# Tuning an antibody Fv against Cas2

The target is the CRISPR-associated endoribonuclease Cas2 from Chloroflexota.

Target sequence: MSDSTLYIIAYDIPNDKRRTKVHKLLCGYGYWTQYSLFECWLTKRHLVELRAKINRLVDASLDTIRLYRVCGACVEQAITIGSPEPREAVTIII

Starting Fv, numbered sequentially along each chain: VH: QVQLVQSGAEVRKPGASTKVSCKASGYTFDDYGYHWVRQAPGQGLEWMGIIYPYADVTTYAQKLQGRVTMTRDTSTSTVYMELSSLRSEDTAVYYCARGTYIPSNRNFALDYWGQGTLVTVSS VL: QSVLTQPSSVSGTPGQRVTISCSGSSSNSNFYGVNWYQQLPGTAPKLLIYGNNKRPSGVPDRFSGSKSGTSASLAISGLQSEDEADYYCAAWDYRHQVYVFGGGTKLTVL

Predicted starting complex, target first:
Amino acid sequence: MSDSTLYIIAYDIPNDKRRTKVHKLLCGYGYWTQYSLFECWLTKRHLVELRAKINRLVDASLDTIRLYRVCGACVEQAITIGSPEPREAVTIII
Amino acid sequence: QVQLVQSGAEVRKPGASTKVSCKASGYTFDDYGYHWVRQAPGQGLEWMGIIYPYADVTTYAQKLQGRVTMTRDTSTSTVYMELSSLRSEDTAVYYCARGTYIPSNRNFALDYWGQGTLVTVSS
Amino acid sequence: QSVLTQPSSVSGTPGQRVTISCSGSSSNSNFYGVNWYQQLPGTAPKLLIYGNNKRPSGVPDRFSGSKSGTSASLAISGLQSEDEADYYCAAWDYRHQVYVFGGGTKLTVL
Repeated sequence: MSDSTLYIIAYDIPNDKRRTKVHKLLCGYGYWTQYSLFECWLTKRHLVELRAKINRLVDASLDTIRLYRVCGACVEQAITIGSPEPREAVTIII
Repeated sequence: QVQLVQSGAEVRKPGASTKVSCKASGYTFDDYGYHWVRQAPGQGLEWMGIIYPYADVTTYAQKLQGRVTMTRDTSTSTVYMELSSLRSEDTAVYYCARGTYIPSNRNFALDYWGQGTLVTVSS
Repeated sequence: QSVLTQPSSVSGTPGQRVTISCSGSSSNSNFYGVNWYQQLPGTAPKLLIYGNNKRPSGVPDRFSGSKSGTSASLAISGLQSEDEADYYCAAWDYRHQVYVFGGGTKLTVL
């Protein structure tokens, strides 16, 4: 069994092309919850790989990416206010 | 029109490897993850793993770790599943399926499936 | 790792309503949606219900899904002979990054 830890990944990337590439990269590691913020359950191996891939895509002088490790018990205490279902879920209907 | 077309049936000997292809068409290939699911004769569905082509990241079922490799070729919109050190219990129909992510549920819907590829492992 | 438990078989007669249960053993069922797949004999599975209760285009409204706590249910009203198939519930275990299928339920139409 692989151990995964939740990371909240927030980024501020002014350049549109780099931001789009980082967004698509993160879609392989987690899910997009809101503007420039992802929830990613990462094993140690996936975390190392993701950090290396991010480093190759960003401009360290202009871009900021923060990865916040969230304890397992803390995850269940999260509170959501607002709409539970985004419109993107409807696109499965073809 | 969304389609997933898999390579043809295979017969392999124990200890060999098999590599099944799944070609996607009708949509943007690397906007999705691709799951592999197998079904032994008379049995239920068994998830094998997922590949995200754009990120080139894979996650495999723990039971298959070390024997399965999933790869992609973006230029041909194709994903591959290779299973090594084959045993008779690996005889199954192997399916690829497109995973559409549902953010509100933190879930994947496997909304389109390939036709399946029978892999028979016999001496 | 999470397990989804289904009855091995259910049966009904044409026109009746049948239900198929899907029980989870962990909290991941409370956080994640349940999908349902129909597999007709000799064919690939087909997505029948996603996100607990939503139907893809082309799935009749006599198929419906629900979820309460760790339990999910697929209901088929107006049962027809062509509904005879295997039905699987499934969910993504987001914490372990695995897709979990139930054991499957064979529906027999009498």

All structures and outcomes here are a model's predictions, unverified by measurement.

## Step 1: VH Tyr54→Pro and Val57→Lys

These CDR-H2 swaps give a predicted loss against the starting design, which remains the current lead. Originally, Tyr54 lies against the target's helical Lys24 and Leu25, and Val57 against its Tyr29. The variant cannot be placed reliably, but losing an aromatic ring and adding positive charge near a lysine-rich surface could both hurt.

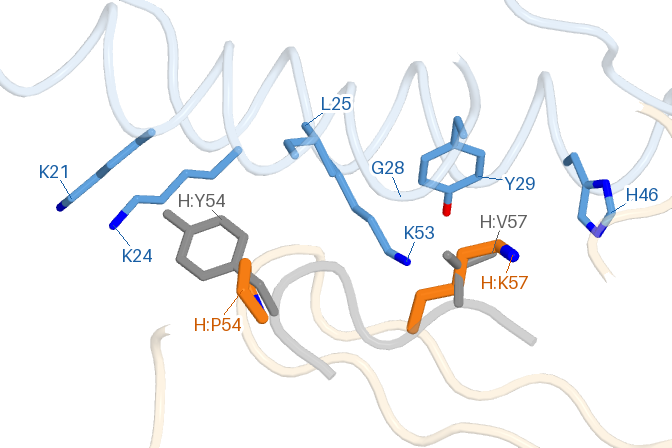
VH Tyr54→Pro and Val57→Lys near target Lys24, Leu25 and Tyr29, with old side chains gray, new ones orange and target residues blue. Here and below, any dashes link polar atoms that lie close in one sampled model; the text goes by what most predictions agree on, which may be fewer bonds.

## Step 2: VL Phe31→Leu and Tyr94→Arg

The prediction is essentially unchanged, so the lead stays. Position 31 in CDR-L1 has no lasting contact either way. In CDR-L3, Tyr94 touches target Tyr31 and Trp41. In a shifted pose, Arg94 keeps Tyr31 and forms a salt bridge with target Glu39, while VH Arg106 loses its own, apparently an even trade.

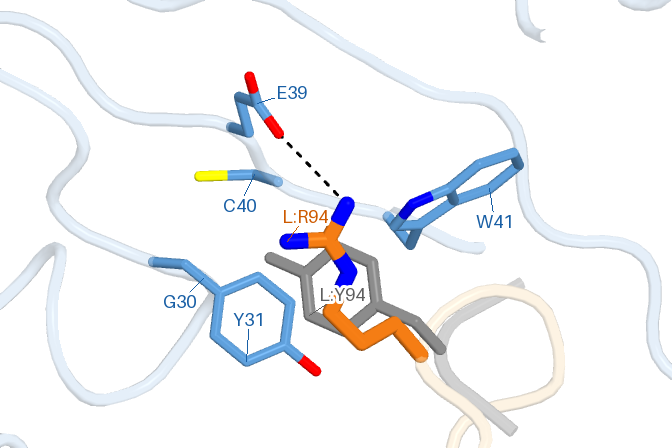
VL Tyr94→Arg beside target Tyr31, Glu39 and Trp41.

## Step 3: VH Tyr54→Gly and Arg106→Tyr

This pair is predicted to be damaging and is dropped. It removes both the ring covering target Lys24 and Leu25 and the CDR-H3 charge paired with target Glu39. With no dependable pose, either could be responsible.

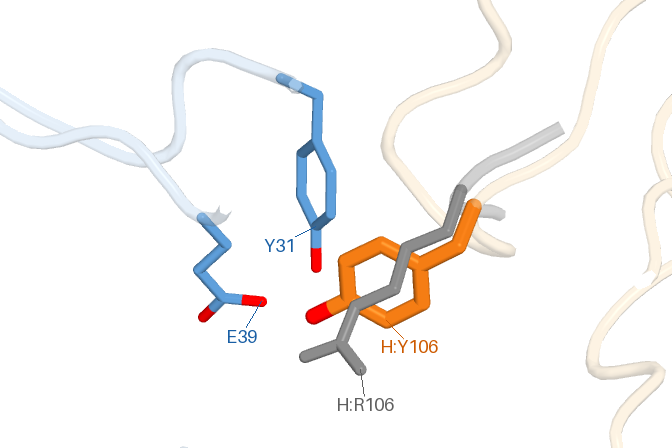
VH Arg106→Tyr, overlaid on the earlier design's pose, with target Tyr31 and Glu39.

## Step 4: VH Tyr52→Gln and Tyr54→Glu

A predicted loss leaves the lead in place. These CDR-H2 tyrosines cover target Lys24, Leu25, Cys27 and Gly28. The variant's placement is uncertain, but flexible polar side chains probably cover this helix poorly, even with a negative charge to offer the lysine.

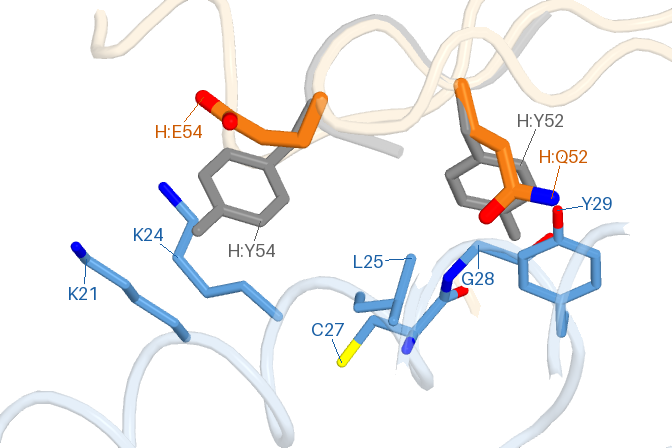
VH Tyr52→Gln and Tyr54→Glu, overlaid on the earlier design's pose, near target Lys24, Leu25, Cys27 and Gly28.

## Step 5: VL Tyr94→Arg

Alone, this swap is predicted to be tolerated, though it is not kept. Arg94 leaves target Tyr31, retains Trp41 and makes a backbone hydrogen bond with target Ser4. Elsewhere, VH gains contacts with target His46 and Ile93 but loses those with Leu25 at position 54 and Glu39 at position 106. The changes seem to cancel.

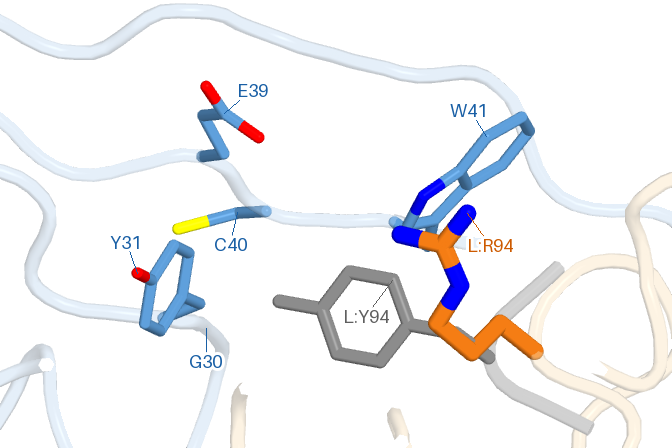
VL Tyr94→Arg with target Tyr31, Glu39 and Trp41.

## Step 6: VH Asp111→Glu and VL Ser57→Pro

No real change is predicted, and neither swap is kept. Asp111 in CDR-H3 and Ser57 in CDR-L2 only graze target Ile92 and Ile94, respectively, and their replacements make no lasting contact. VH Thr59 picks up target His46, but these rim positions appear to matter little.

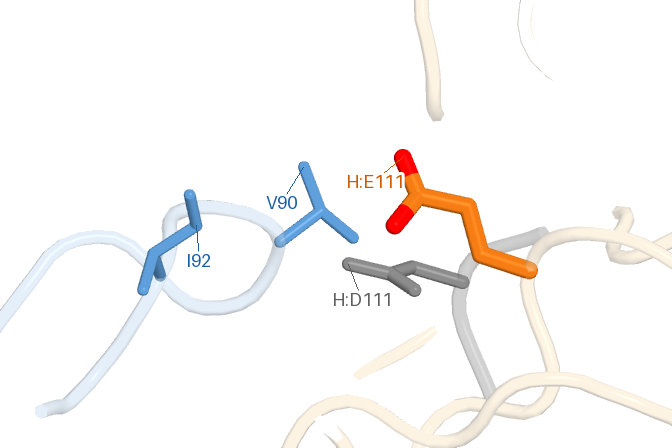
VH Asp111→Glu near target Val90 and Ile92.

## Step 7: VH Arg106→Trp and Phe108→Arg

These CDR-H3 swaps bring a predicted gain and become the current lead. Position 106 gives up its salt bridge with target Glu39, and the broad tryptophan ring meets target Tyr31, Glu85 and Pro86 while hydrogen-bonding to Glu88. Phe108 had no consistent contact, whereas Arg108 rests against target Tyr31 and hydrogen-bonds to it.

The pose shifts, bringing VH Val57 to target His46 and VH Ile102 to target Cys27, while VH Tyr101 leaves target Tyr31. Wider coverage probably helps, but the credit is shared.

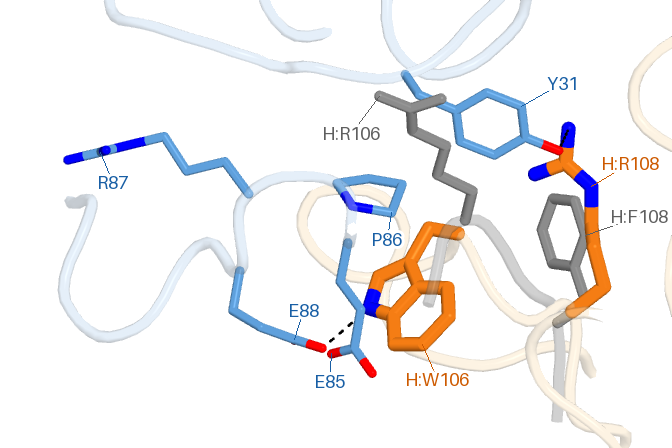
VH Arg106→Trp and Phe108→Arg near target Tyr31, Glu85, Pro86 and Glu88, with the old binder overlaid on the new pose.

## Step 8: VH Tyr52→Asn and Ala55→Leu

The predicted loss is large, and the pair is discarded. In the lead, Tyr52 covers target Gly28, while Ala55 nestles against target Leu25 and makes a backbone hydrogen bond with Lys53. No reliable pose emerges. Leucine may crowd a spot suited to a methyl group.

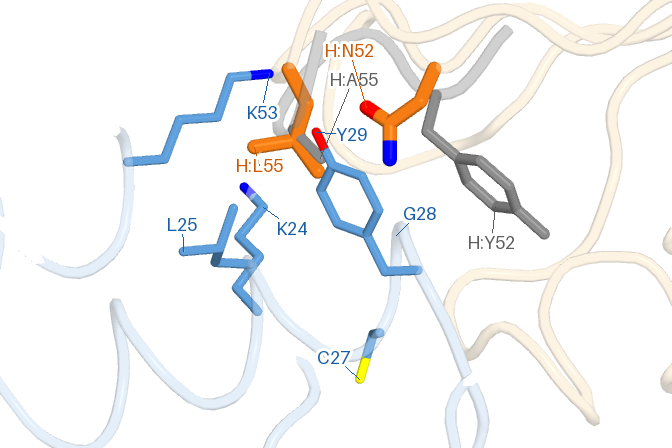
VH Tyr52→Asn and Ala55→Leu near target Leu25, Gly28 and Lys53.

## Step 9: VH Tyr54→Ser and Asn105→Met

Together, these are predicted to be damaging, so the lead holds. Ser54 only brushes target Lys24 and loses Leu25. In CDR-H3, Met105 settles against target Tyr31, which Asn105 merely skimmed, and VH Tyr101 reaches target Ala89. Those additions seem unable to make up for the missing ring.

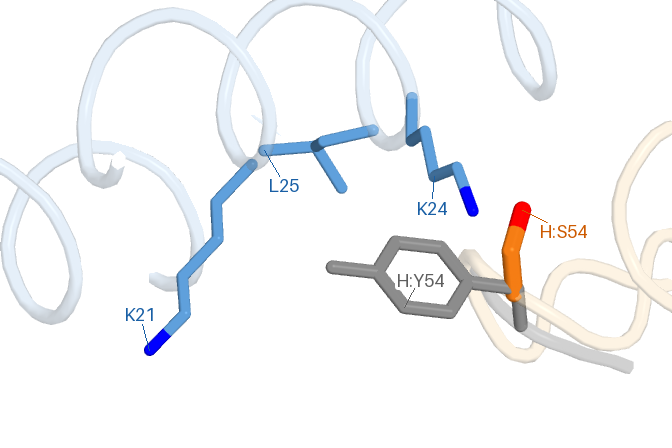
VH Tyr54→Ser beside target Lys21, Lys24 and Leu25.

## Step 10: VH Trp106→Arg and VL Tyr94→Arg

The pair is predicted to be tolerated, without displacing the lead. Arg106 covers the same target Tyr31, Glu85 and Pro86 as tryptophan, exchanging the Glu88 hydrogen bond for a Glu85 salt bridge. Position 94 moves from target Trp41 to Tyr31, and VH Thr58 loses a backbone hydrogen bond with target Arg45. With Arg108 present, either large side chain seems workable at 106.

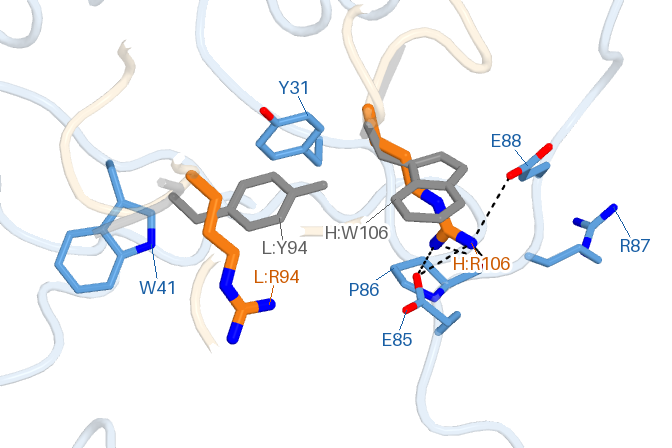
VH Trp106→Arg and VL Tyr94→Arg among target Tyr31, Trp41, Glu85 and Pro86.

## Step 11: VH Tyr52→Asn and Pro103→Glu

The result is a predicted loss, and both swaps are dropped. Asn52 stays against target Gly28 and hydrogen-bonds to its backbone. In CDR-H3, Glu103 meets target His23 and Cys27, which proline only grazed. However, VH Asp30 and Asp31 lose their salt bridges with target Lys24, and VH Ala55 trades packing against target Leu25 for Lys53. The weakened hold on the helix may explain the result.

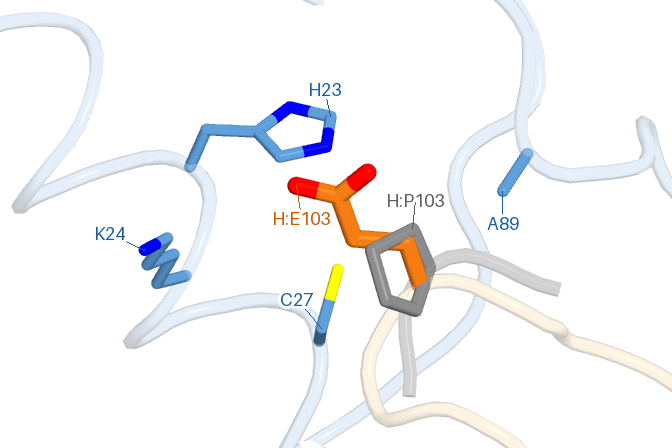
VH Pro103→Glu near target His23, Lys24 and Cys27.

## Step 12: VH Tyr52→Asn and VL Gln97→Asn

This combination is predicted to be neutral and is not carried forward. Asn52 maintains contact with target Gly28. In CDR-L3, Asn97 hydrogen-bonds to the backbone of target Trp41, which Gln97 leaned against, while VH Thr58 loses its bond with target Arg45. Unless Asn97 is compensating, this points to Leu55 and Glu103 as the likelier problems in steps 8 and 11.

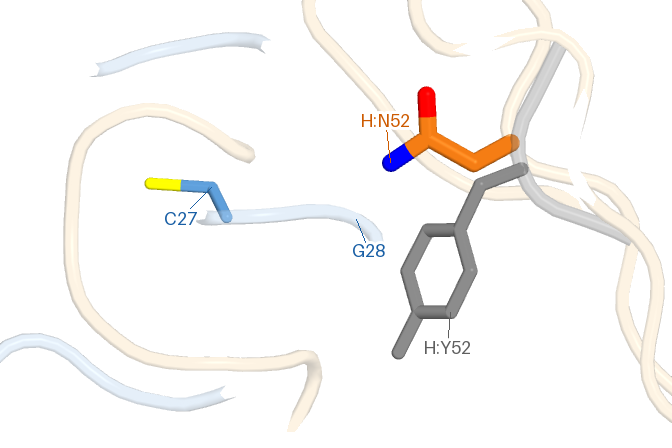
VH Tyr52→Asn beside target Cys27 and Gly28.

## Step 13: VH Ala55→Pro and Pro103→Gly

These swaps are predicted to be damaging, leaving the lead unchanged. Pro55 touches target Lys53 but loses Leu25 and the backbone hydrogen bond. Gly103 gains a backbone bond with target His23. As the pose shifts, CDR-H3 adds contacts, but VH Asp30 loses target Lys24, and VH Val57 loses target Gly28 and His46. Proline's constrained backbone may unseat CDR-H2, though glycine's flexibility could contribute.

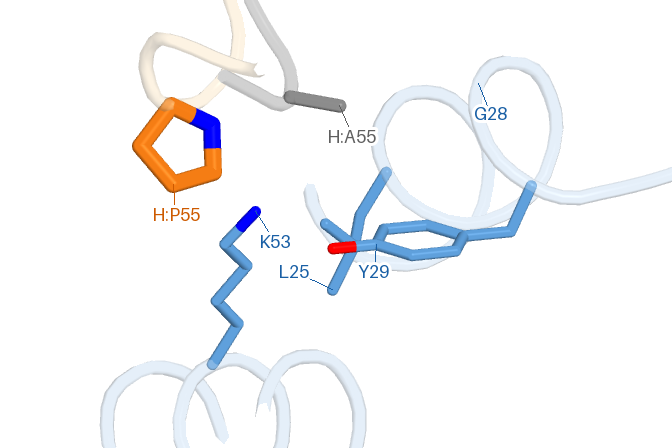
VH Ala55→Pro near target Leu25, Tyr29 and Lys53.

## Step 14: VH Val57→Ala and VL Val98→Tyr

A predicted gain makes this variant the current lead. Ala57 keeps target Tyr29 but gives up valine's contacts with Gly28 and His46. Position 98 in VL has no lasting target contact before or after. The contacts do not explain the improvement, and neither swap can be singled out.

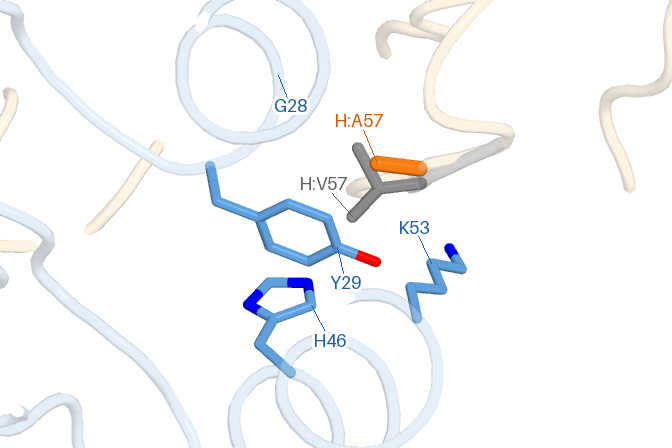
VH Val57→Ala with target Gly28, Tyr29 and His46.

## Step 15: VH Tyr52→Thr

This single swap causes a large predicted loss and is discarded. Thr52 still touches target Gly28, but VH Asp30, Ala55 and Asp56 lose their links to target Lys24, Leu25 and Lys53, respectively, with Ala55 picking up Tyr29. Since asparagine can be tolerated here, threonine's branching close to the backbone may be what disturbs the loop.

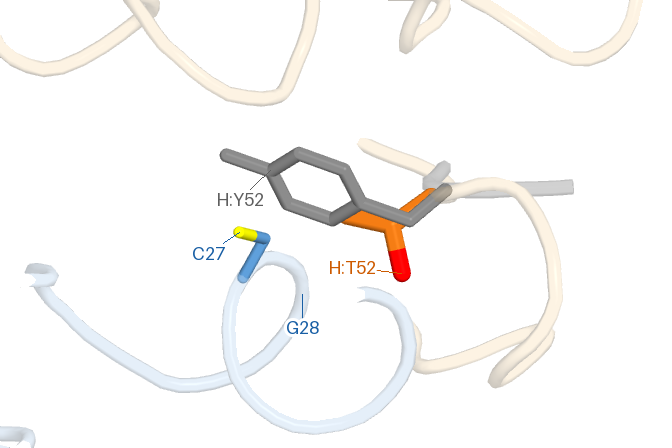
VH Tyr52→Thr next to target Cys27 and Gly28.

## Step 16: VH Pro103→Tyr

The swap is predicted to be advantageous and is kept. Where proline made only glancing contacts, tyrosine reaches target His23, Lys24, Cys27, Ala89 and Ile92, and its backbone hydrogen-bonds to that of Ala89. In the shifted pose, VH Ser104 loses its bond to target Ala89, VH Ile102 gains target Lys24, and VH Thr58 gains a hydrogen bond to target Arg45. The ring appears to fill the space between the target's helix and its C-terminal loop.

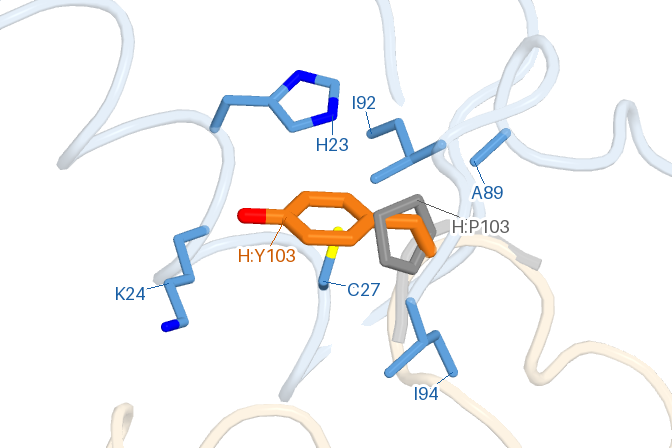
VH Pro103→Tyr among target His23, Lys24, Cys27, Ala89 and Ile92.

## What this target wants

The best design comes from step 16 and carries VH Val57→Ala, Pro103→Tyr, Arg106→Trp and Phe108→Arg, plus VL Val98→Tyr. It shows a large predicted gain over the start, with a confidently modelled interface.

Final Fv: VH: QVQLVQSGAEVRKPGASTKVSCKASGYTFDDYGYHWVRQAPGQGLEWMGIIYPYADATTYAQKLQGRVTMTRDTSTSTVYMELSSLRSEDTAVYYCARGTYIYSNWNRALDYWGQGTLVTVSS VL: QSVLTQPSSVSGTPGQRVTISCSGSSSNSNFYGVNWYQQLPGTAPKLLIYGNNKRPSGVPDRFSGSKSGTSASLAISGLQSEDEADYYCAAWDYRHQYYVFGGGTKLTVL

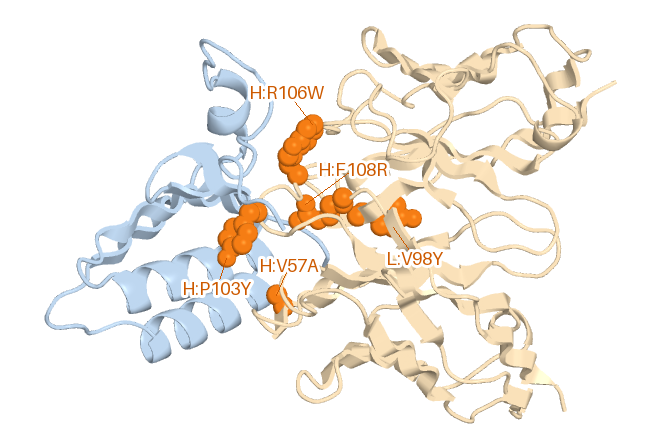
The final complex, with the target pale blue, the binder pale orange and side chains that differ from the start as orange spheres.

The predictions favor close coverage of the target helix around Lys24 to Gly28. In VH, that means acidic residues at 30 and 31 facing target Lys24, tyrosines at 52 and 54, and alanine at 55. Alanine suffices at 57, while Thr58 and Thr59 hydrogen-bond with target Arg45 and His46.

In CDR-H3, the clearest modelled preference is tyrosine at 103, spanning the target's helix and loop. Tryptophan or arginine at 106, together with Arg108, suits the patch around target Tyr31 and Pro86. VL covers target Tyr31 and Trp41, pairing its Arg95 with target Glu76, and accepts tyrosine or arginine at 94.

The predictions argue most strongly against threonine at VH 52. Replacing VH Tyr54 or Ala55, or putting glutamate or glycine at VH 103, also always accompanies a predicted loss, although those swaps are only seen in pairs.